A nanobody against a bacterial carrier domain-containing protein

The target is a bacterial carrier domain-containing protein, or possibly one domain of it: MRETNLDPAIKAIFGQVFEVRPEEITNQTRRGDLERWDSLGHLVLLEALREEFRIEIEPEQALEMETVGDVKRVVTTLLNEKDSR

The starting nanobody, numbered sequentially along its chain: QVQLVETGGGLVQPGGSLRLSCAASGFTSRILLSGWARQVPGKGLEWVSYILKDGRTGYQDSVKGRFTISRDNAKSTVYLQMNSLKPEDTAVYYCATLTRDRRTRKVRLSWGQGTQVTVSS

Here is the predicted structure of the unmutated complex.
């Protein structure tokens, strides 16, 4: 059985942090496309992701997060590494 | 549910100062981050400053050196000291708190109703 899709959880966090509807977000949505996704908004997003998923996000991984698709990819990778340990 | 109430807004001349307060109540959740965002007329909502649980702070570049965020844990209150105010600081300021609900373990961002700051020029 495949693992649960993270898309709904990540979109819920984006909706909470950036005050957007899930349908306003695609994998191609990027920093700056959402007014609140500025540099401080990115830090709030990182804190929400760390706590929601209980993951450690290193600075270089945070820099990789330019789009919503990047966020999903990085979180998925970190969860897989956490589960393998 | 955390409830947030902002106070301290008002009308001030350029160069003036204001101190915003954000009182939090309803402590069923662990506070991870508190902060301030503002809605400038004609623009969307933008983050201004934050303070983390461990005390680290951050500021939008346009307010660095002029604004100071602080926290009084005994009063469950977060402050934004705004000095050297400029007309472009005119906005509705909202307090925000990122919490983890102890029952559901979900992360939640809560907002106050906002307080108007007007810097006349």
């Amino acid at each position: 059985m495949r693992e649960t899709n993270l898309d709904p959880a990540i979109k819920a966090i984006f909706g909470q942090v950036f005050e957007v509807r899930p349908e306003e977000i695609t994998n191609q949505t990027r920093r700056g496309d959402l007014e609140r996704w500025d540099s401080l908004g990115h830090l709030v997003l990182l804190e929400a992701l760390r706590e929601e998923f209980r993951i450690e996000i290193e600075p270089e991984q945070a820099l990789e997060m330019e789009t919503v698709g990047d966020v999903k990819r990085v979180v998925t990778t970190l969860l897989n590494e956490k589960d393998s340990r | 549910q955390v409830q947030l109430v902002e106070t301290g807004g008002g009308l001030v001349q350029p160069g003036g100062s204001l101190r915003l307060s954000c009182a939090a109540s309803g402590f069923t959740s662990r506070i991870l981050l508190s902060g301030w965002a503002r809605q400038v007329p004609g623009k969307g909502l933008e983050w201004v400053s934050y303070i983390l649980k461990d005390g680290r702070t951050g500021y939008q570049d346009s307010v660095k050196g002029r604004f100071t965020i602080s926290r009084d844990n005994a009063k469950s209150t977060v402050y934004l000291q705004m000095n050297s105010l400029k007309p472009e600081d005119t906005a509705v300021y909202y307090c925000a708190t990122l919490t983890r609900d102890r029952r559901t373990r979900k992360v939640r961002l809560s907002w106050g109703q906002g307080t108007q700051v007007t810097v006349s020029s």

Every structure and binding outcome here comes from computation, with no experimental measurement behind it.

We begin with two mutations in the nanobody's CDR3 loop, arginine 102 to tyrosine and valine 107 to phenylalanine. Neither old residue has known partners, since the starting design cannot be placed reliably on the target. Predicted affinity rises sharply, and this variant becomes the parent sequence. Phe107 nestles among target Ile13, Gln16, Ala48, Glu51 and Glu52, and makes a backbone hydrogen bond to Gln16, while Tyr102 finds no lasting partner. The ring probably supplies an anchor that valine is too small to provide, though the two mutations are not tested apart.

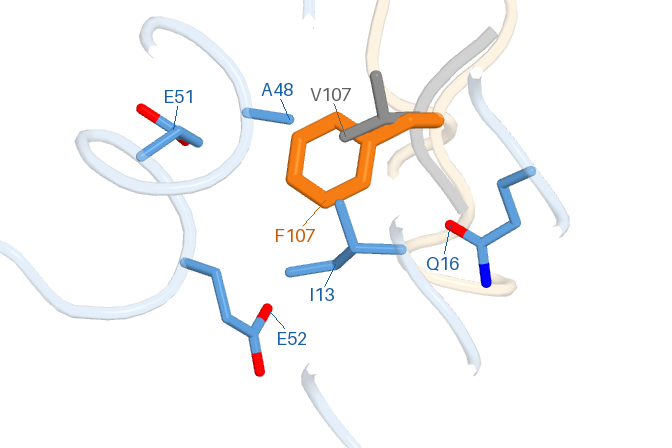
Valine 107 to phenylalanine, with the old binder laid onto the new pose, the old side chain gray, the new one orange, and target Ile13, Gln16, Ala48, Glu51 and Glu52 blue. Each close-up shows one of several predicted models, with close polar atoms joined by dashes; the discussion ignores those that don't recur across predictions.

Next we take arginine 30 to isoleucine and lysine 106 to leucine. Arg30, in CDR1, forms a salt bridge with target Glu51 but lies near the target's like-charged Arg54; Lys106, in CDR3, rests against target Gln16. Predicted affinity holds about level, and the parent stays. Ile30 loses touch with the target, while Leu106 still meets Gln16. Perhaps losing an attraction and a repulsion together costs little.

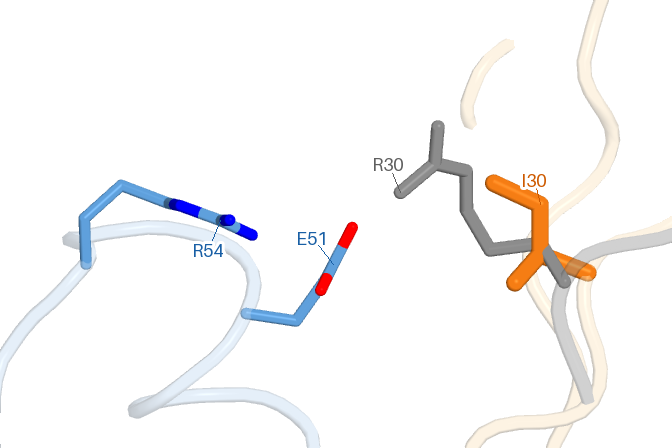
Arginine 30 to isoleucine, with target Glu51 and Arg54.

Now consider leucine 98 to phenylalanine and leucine 109 to glutamine, both in CDR3. Leu98 sits against Val44, Glu47 and Ala48 on a target helix, and Leu109 shares Val44. Predicted affinity falls. Phe98 adds target Val17, Gln109 hydrogen-bonds to that residue's backbone, and binder Arg100 reaches target Glu51. But Phe107 loses target Glu52, and position 109 leaves Val44. The new contacts may not repay the disturbance to hydrophobic packing.

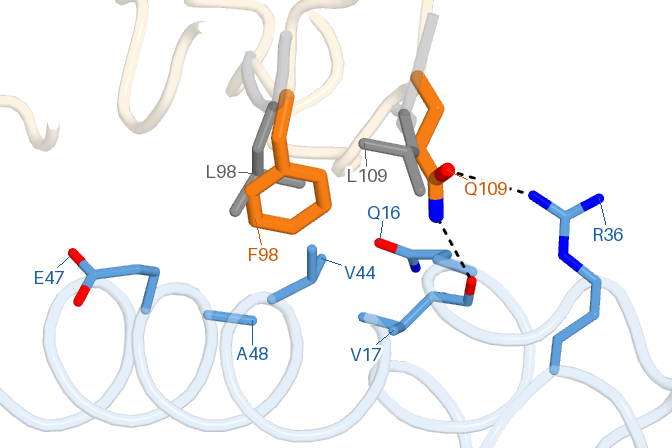
Leucine 98 to phenylalanine and leucine 109 to glutamine, with target Val17, Val44, Glu47 and Ala48.

The next variant changes leucine 98 to tyrosine and lysine 106 to serine, altering contacts with the target's Val44 helix and Gln16. There is a steep fall in predicted affinity, and the binder no longer settles into a reliable position. Tyrosine may be too bulky and polar here, or serine too short to reach Gln16.

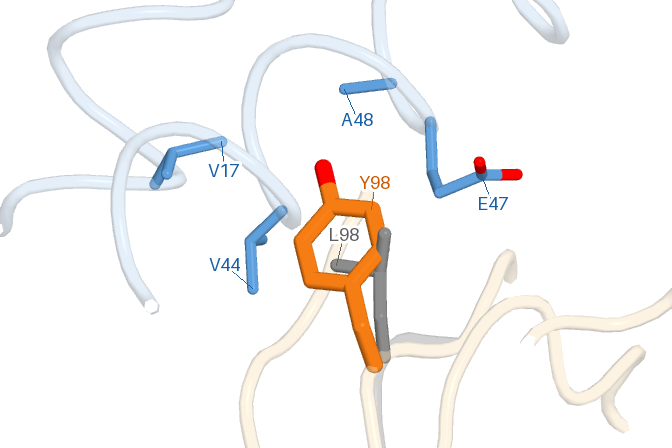
Leucine 98 to tyrosine, with target Val17, Val44, Glu47 and Ala48.

We turn to arginine 30 to serine and arginine 100 to tyrosine. These arginines form salt bridges with target Glu51 and Glu52, respectively. Predicted affinity falls a long way. Ser30 makes no consistent contact, Tyr100 leans on Glu51, and binder Tyr102 hydrogen-bonds to it, but both bridges are gone. Since Arg30 was replaced earlier at little apparent cost, suspicion rests mainly on losing Arg100.

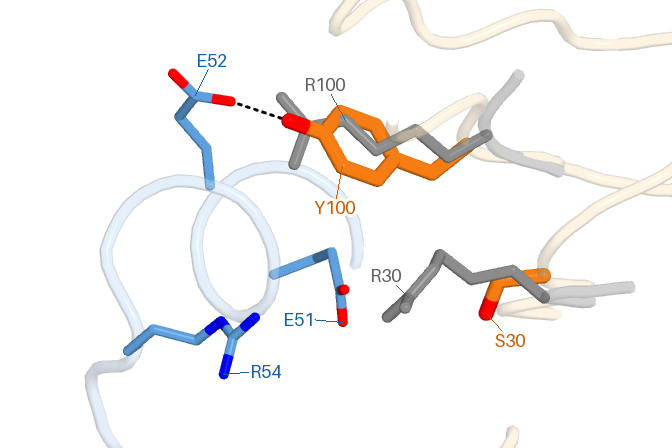
Arginine 100 to tyrosine and arginine 30 to serine, with target Glu51, Glu52 and Arg54.

Then come leucine 32 to arginine in CDR1 and leucine 52 to tyrosine in CDR2. The first leucine lies against target Glu51, the second against Glu47. The result is a large drop in predicted affinity, with no dependable model of the complex. Arginine might suit an acidic neighbor, but charge helps only if the side chain fits, and either larger residue could crowd the helix.

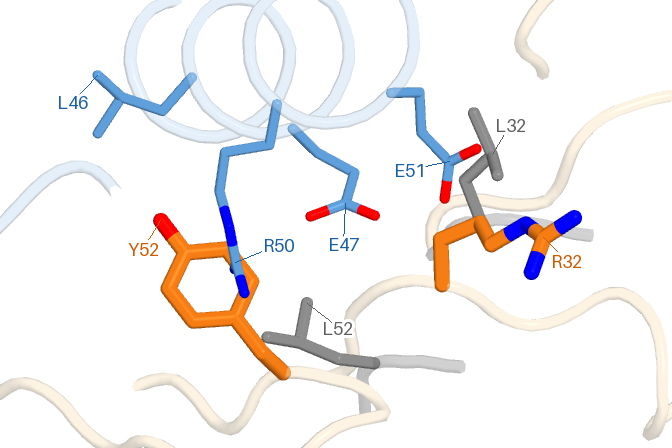
Leucine 32 to arginine and leucine 52 to tyrosine, with target Glu47, Arg50 and Glu51.

Another variant combines leucine 32 to tyrosine with leucine 98 to arginine. Together these leucines cover target Val44, Glu47, Ala48 and Glu51. Predicted affinity falls heavily, and the binder's placement becomes uncertain. Burying a charge against valine and alanine is likely to be costly, and the ring at 32 may add strain.

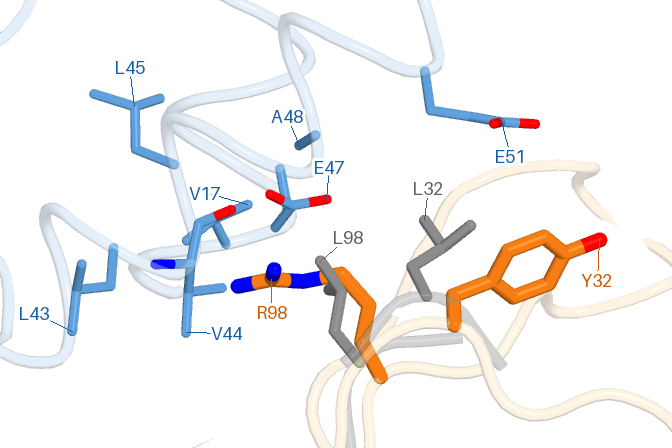
Leucine 98 to arginine and leucine 32 to tyrosine, laid onto the parent's pose, with target Val44, Glu47, Ala48 and Glu51.

Now we try leucine 33 to phenylalanine and phenylalanine 107 to glycine. Leu33, in CDR1, touches target Glu47, while Phe107 spans the patch between target Ile13 and Ala48. Down goes predicted affinity, by a wide margin, and no trustworthy arrangement emerges. Glycine leaves that patch empty and loosens the loop, a plausible cause, although Phe33 may contribute.

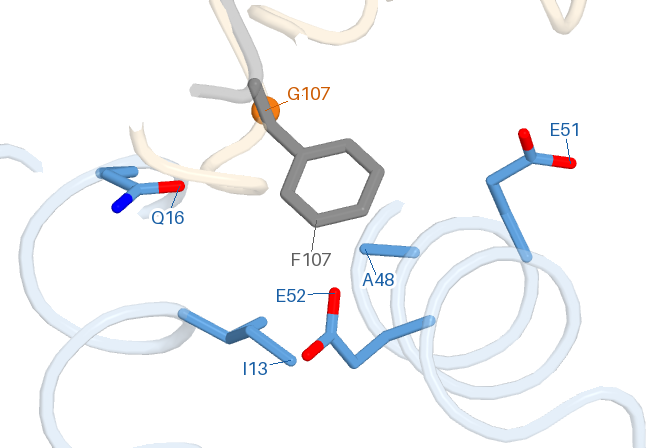
Phenylalanine 107 to glycine, laid onto the parent's pose, with target Ile13, Gln16, Ala48, Glu51 and Glu52.

In CDR2, we change leucine 52 to lysine and lysine 53 to arginine. Leu52 rests on target Glu47, and Lys53 has no regular partner. Predicted affinity rises, and both mutations enter the parent sequence. Lys52 still lies along Glu47 and now forms a salt bridge with it, despite the target's nearby Arg50. Arg53 stays unengaged. Elsewhere, binder Leu33 meets target Val44, and binder Arg56 is no longer close to Arg50. The new bridge is a likely contributor, since lysine offers both a hydrocarbon stem and a complementary charge.

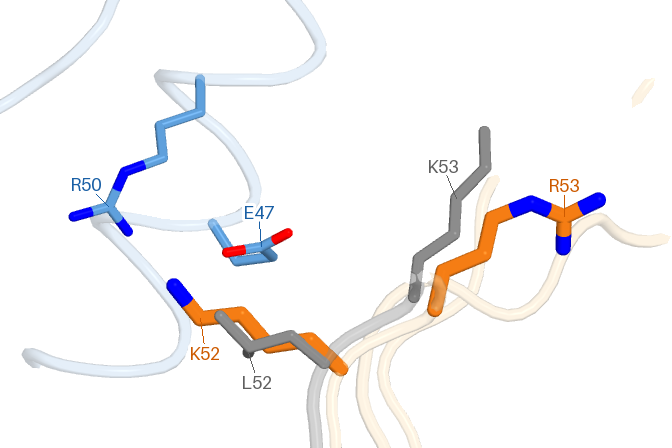
Leucine 52 to lysine and lysine 53 to arginine, with target Glu47 and Arg50.

From this parent, we make lysine 106 to serine and phenylalanine 107 to glutamine. Both old residues touch target Gln16, and the ring also covers Ile13, Ala48, Glu51 and Glu52. Predicted affinity plunges, leaving the binding geometry unresolved. Polar glutamine is probably a poor substitute for a broad hydrophobic face, and serine may weaken the hold further.

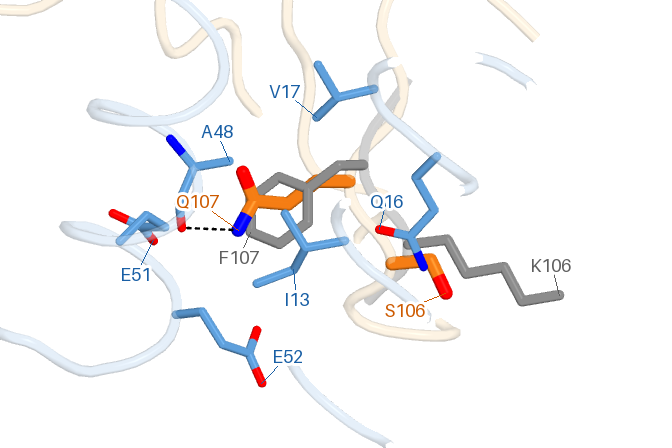
Phenylalanine 107 to glutamine and lysine 106 to serine, with target Ile13, Gln16, Ala48, Glu51 and Glu52.

Next are leucine 98 to tryptophan, at the contact with target Val44, Glu47 and Ala48, and arginine 100 to lysine, at the bridge to target Glu52. This pair lowers predicted affinity greatly, and the complex cannot be modelled with confidence. Lysine preserves the charge, so tryptophan's bulk seems the likelier problem.

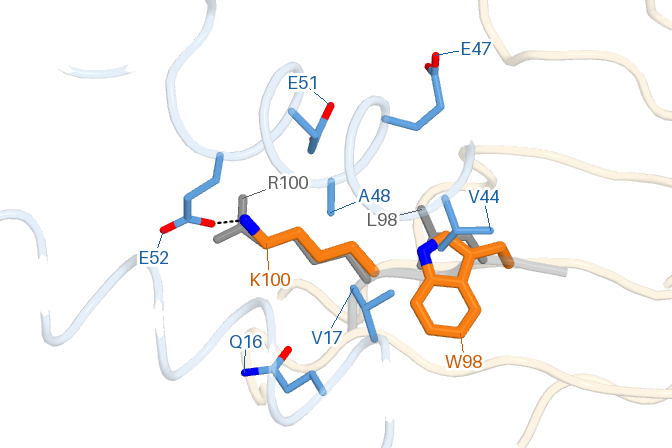
Leucine 98 to tryptophan and arginine 100 to lysine, with target Val44, Glu47, Ala48 and Glu52.

We move to leucine 33 to threonine and lysine 52 to tryptophan. Leu33 touches target Val44, and Lys52 pairs with target Glu47. The fall in predicted affinity is large. Thr33 meets Glu47 instead of Val44, while Trp52 lies across Glu47 and Arg50. The ring's contacts apparently cannot make up for losing a salt bridge and a hydrophobic contact together.

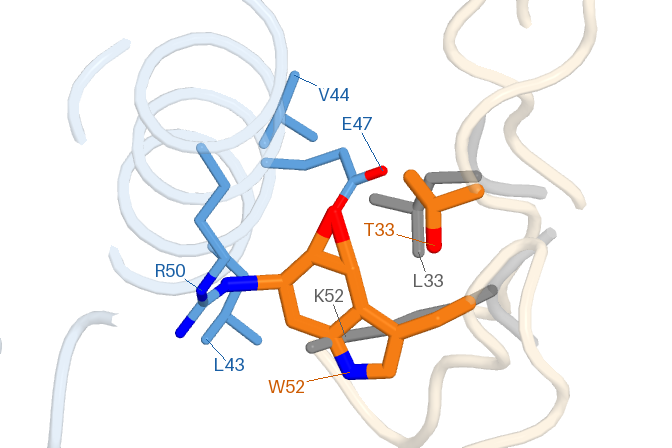
Lysine 52 to tryptophan and leucine 33 to threonine, with target Val44, Glu47 and Arg50.

Consider leucine 98 to tyrosine alongside arginine 100 to histidine, again at the contacts with the target's Val44 helix and Glu52. Predicted affinity falls far below the parent's, and no convincing docking remains. Tyrosine may fit badly, and histidine, shorter and mostly uncharged, is unlikely to sustain the bridge.

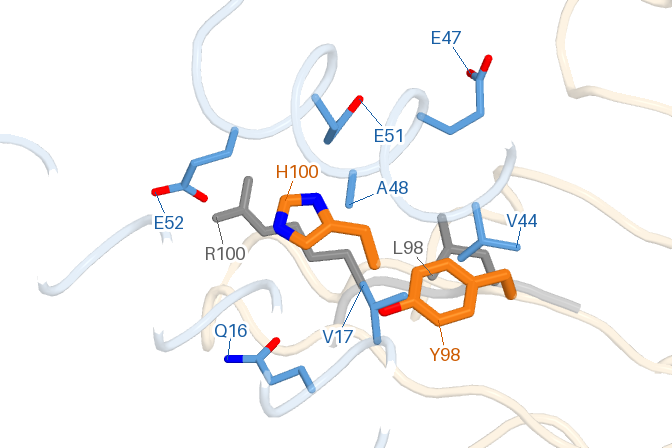
Leucine 98 to tyrosine and arginine 100 to histidine, with target Val44, Glu47, Ala48 and Glu52.

The following variant takes tyrosine 50 to phenylalanine and arginine 100 to lysine. Tyr50, in CDR2, lies against target Leu43, and Arg100 pairs with target Glu52. Predicted affinity falls. Both interactions survive, so the contacts do not explain the loss. Still, Lys100 can support a defined complex here, which points further toward Trp98 as the trouble in their earlier pairing.

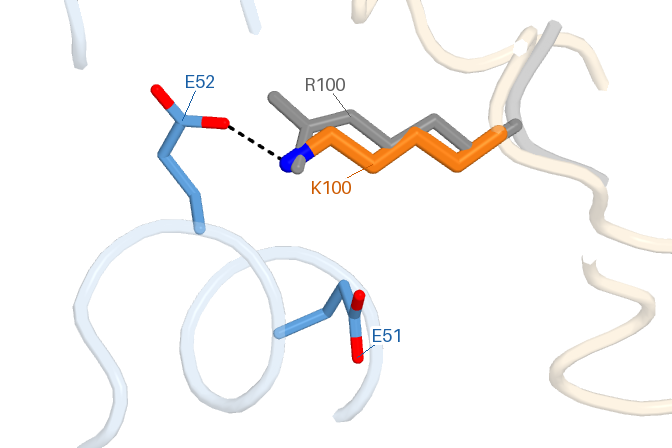
Arginine 100 to lysine, with target Glu51 and Glu52.

Now for phenylalanine 107 to isoleucine and arginine 108 to asparagine. The ring fills its patch beside target Ile13 and Ala48, whereas Arg108 has no stable contact. We see predicted affinity fall steeply. Ile107 retains only target Glu51, Asn108 just grazes Gln16, and the binder shifts. Its Leu45, Trp47 and Tyr50 pick up target Arg36, Val44 and Leu40, respectively, while its Trp47, Lys106 and Leu109 lose Leu43, Gln16 and Val44. Hydrophobicity alone seems insufficient at 107; the ring's shape may set the whole orientation.

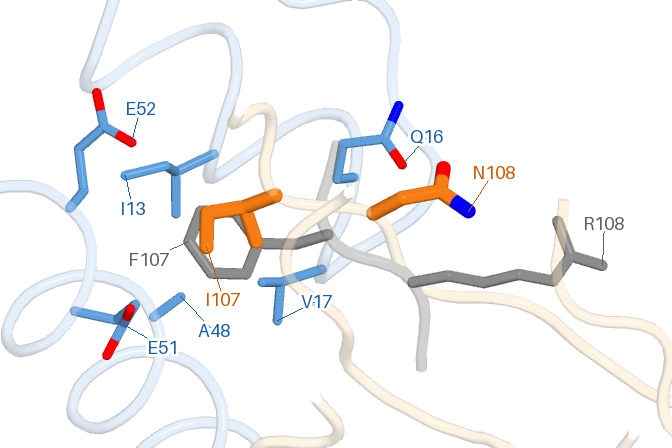
Phenylalanine 107 to isoleucine and arginine 108 to asparagine, with target Ile13, Gln16, Ala48, Glu51 and Glu52.

We next change leucine 33 to isoleucine and leucine 109 to valine, both of which start against target Val44. Predicted affinity is essentially unchanged, and we keep the parent. Ile33 now meets target Glu47, and Val109 meets target Val17. These positions seem able to trade partners when their side chains stay modest and hydrophobic.

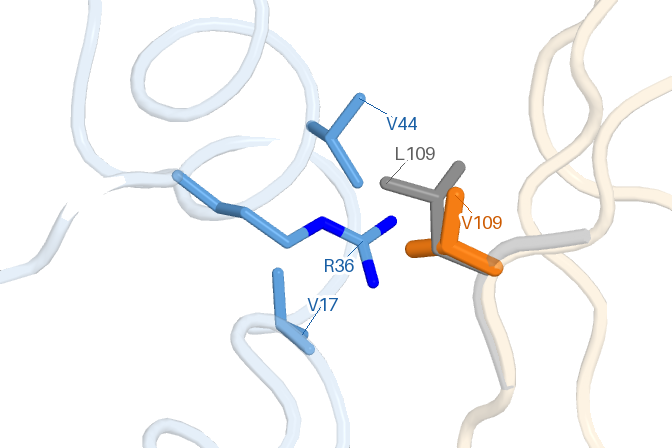
Leucine 109 to valine, with target Val17, Arg36 and Val44.

Take leucine 33 to tyrosine, at the contact with target Val44, and lysine 106 to histidine, beside target Gln16. Here predicted affinity falls. Tyr33 spreads over target Leu40, Val44 and Glu47, and His106 keeps Gln16. With wider contact and no partner lost, the cause is unclear.

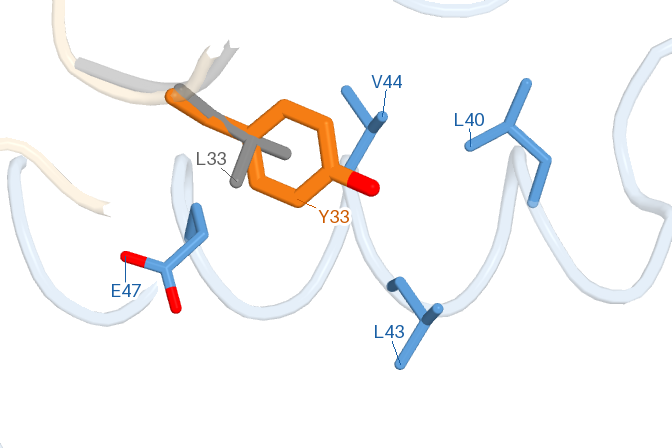
Leucine 33 to tyrosine, with target Leu40, Leu43, Val44 and Glu47.

Then we pair leucine 98 to isoleucine with phenylalanine 107 to threonine. Both old side chains touch target Ala48, with Leu98 extending to Val44 and Phe107 to Ile13. A large fall in predicted affinity follows, and the binder has no clear resting place. Threonine probably cannot fill the ring's space, and isoleucine's branching may fit less well.

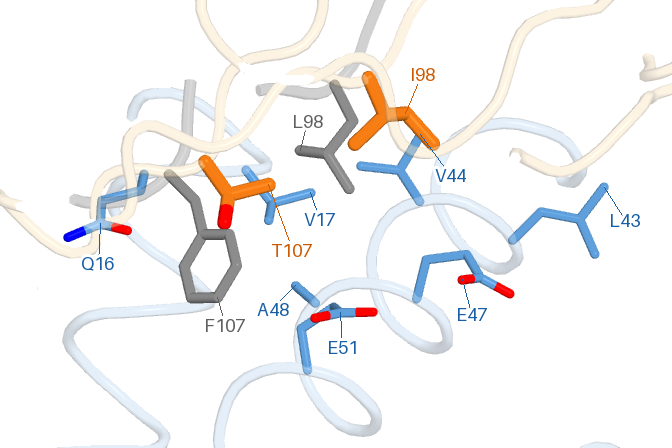
Phenylalanine 107 to threonine and leucine 98 to isoleucine, with target Gln16, Val44, Glu47, Ala48 and Glu51.

At those same contacts around target Ala48, we try leucine 98 to isoleucine with phenylalanine 107 to valine. Predicted affinity again falls sharply, without a credible binding position. This restores the starting residue at 107 while retaining Tyr102, which supports the ring's importance, though Ile98 prevents a clean test.

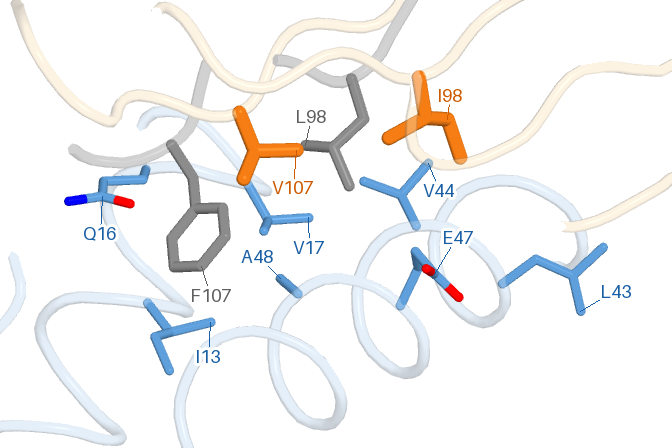
Phenylalanine 107 to valine and leucine 98 to isoleucine, with target Ile13, Gln16, Val44, Glu47 and Ala48.

The best design overall therefore carries Lys52, Arg53, Tyr102 and Phe107, with a confidently modelled interface and far higher predicted affinity than the start: QVQLVETGGGLVQPGGSLRLSCAASGFTSRILLSGWARQVPGKGLEWVSYIKRDGRTGYQDSVKGRFTISRDNAKSTVYLQMNSLKPEDTAVYYCATLTRDYRTRKFRLSWGQGTQVTVSS

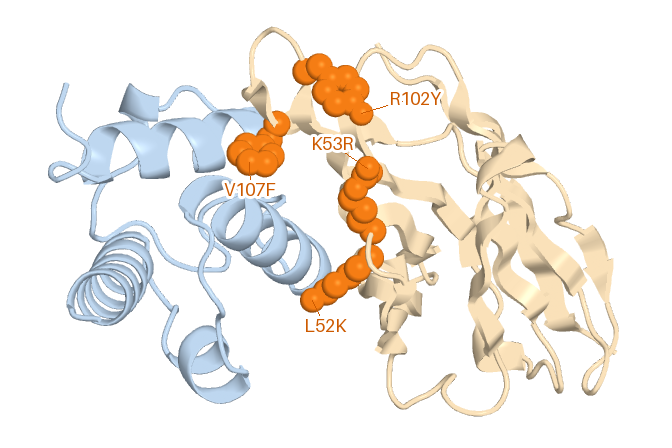
The whole final complex, with the target pale blue, the binder pale orange, and side chains that differ from the start as orange spheres.

So what does this target want? Remembering that mutations always come in pairs here, the predictions favor a hydrophobic center: phenylalanine at binder position 107, between target Ile13 and Ala48, and leucine at 98, against Val44 and Ala48. They favor positive side chains facing the target's glutamates, with Lys52 at Glu47 and Arg100 at Glu52, while the Arg30 bridge to Glu51 looks dispensable. The binder's Leu32 covers Glu51, its Tyr50 covers Leu43, and its framework Trp47 and Trp111 lie against Leu40. Positions 33 and 109 appear to accept modest aliphatic residues, and 106 accepts lysine or leucine. The predictions argue against smaller or polar residues at 107, replacing the leucines at 32 and 98, aromatic rings at 33 and 52, and giving up the charge at 100.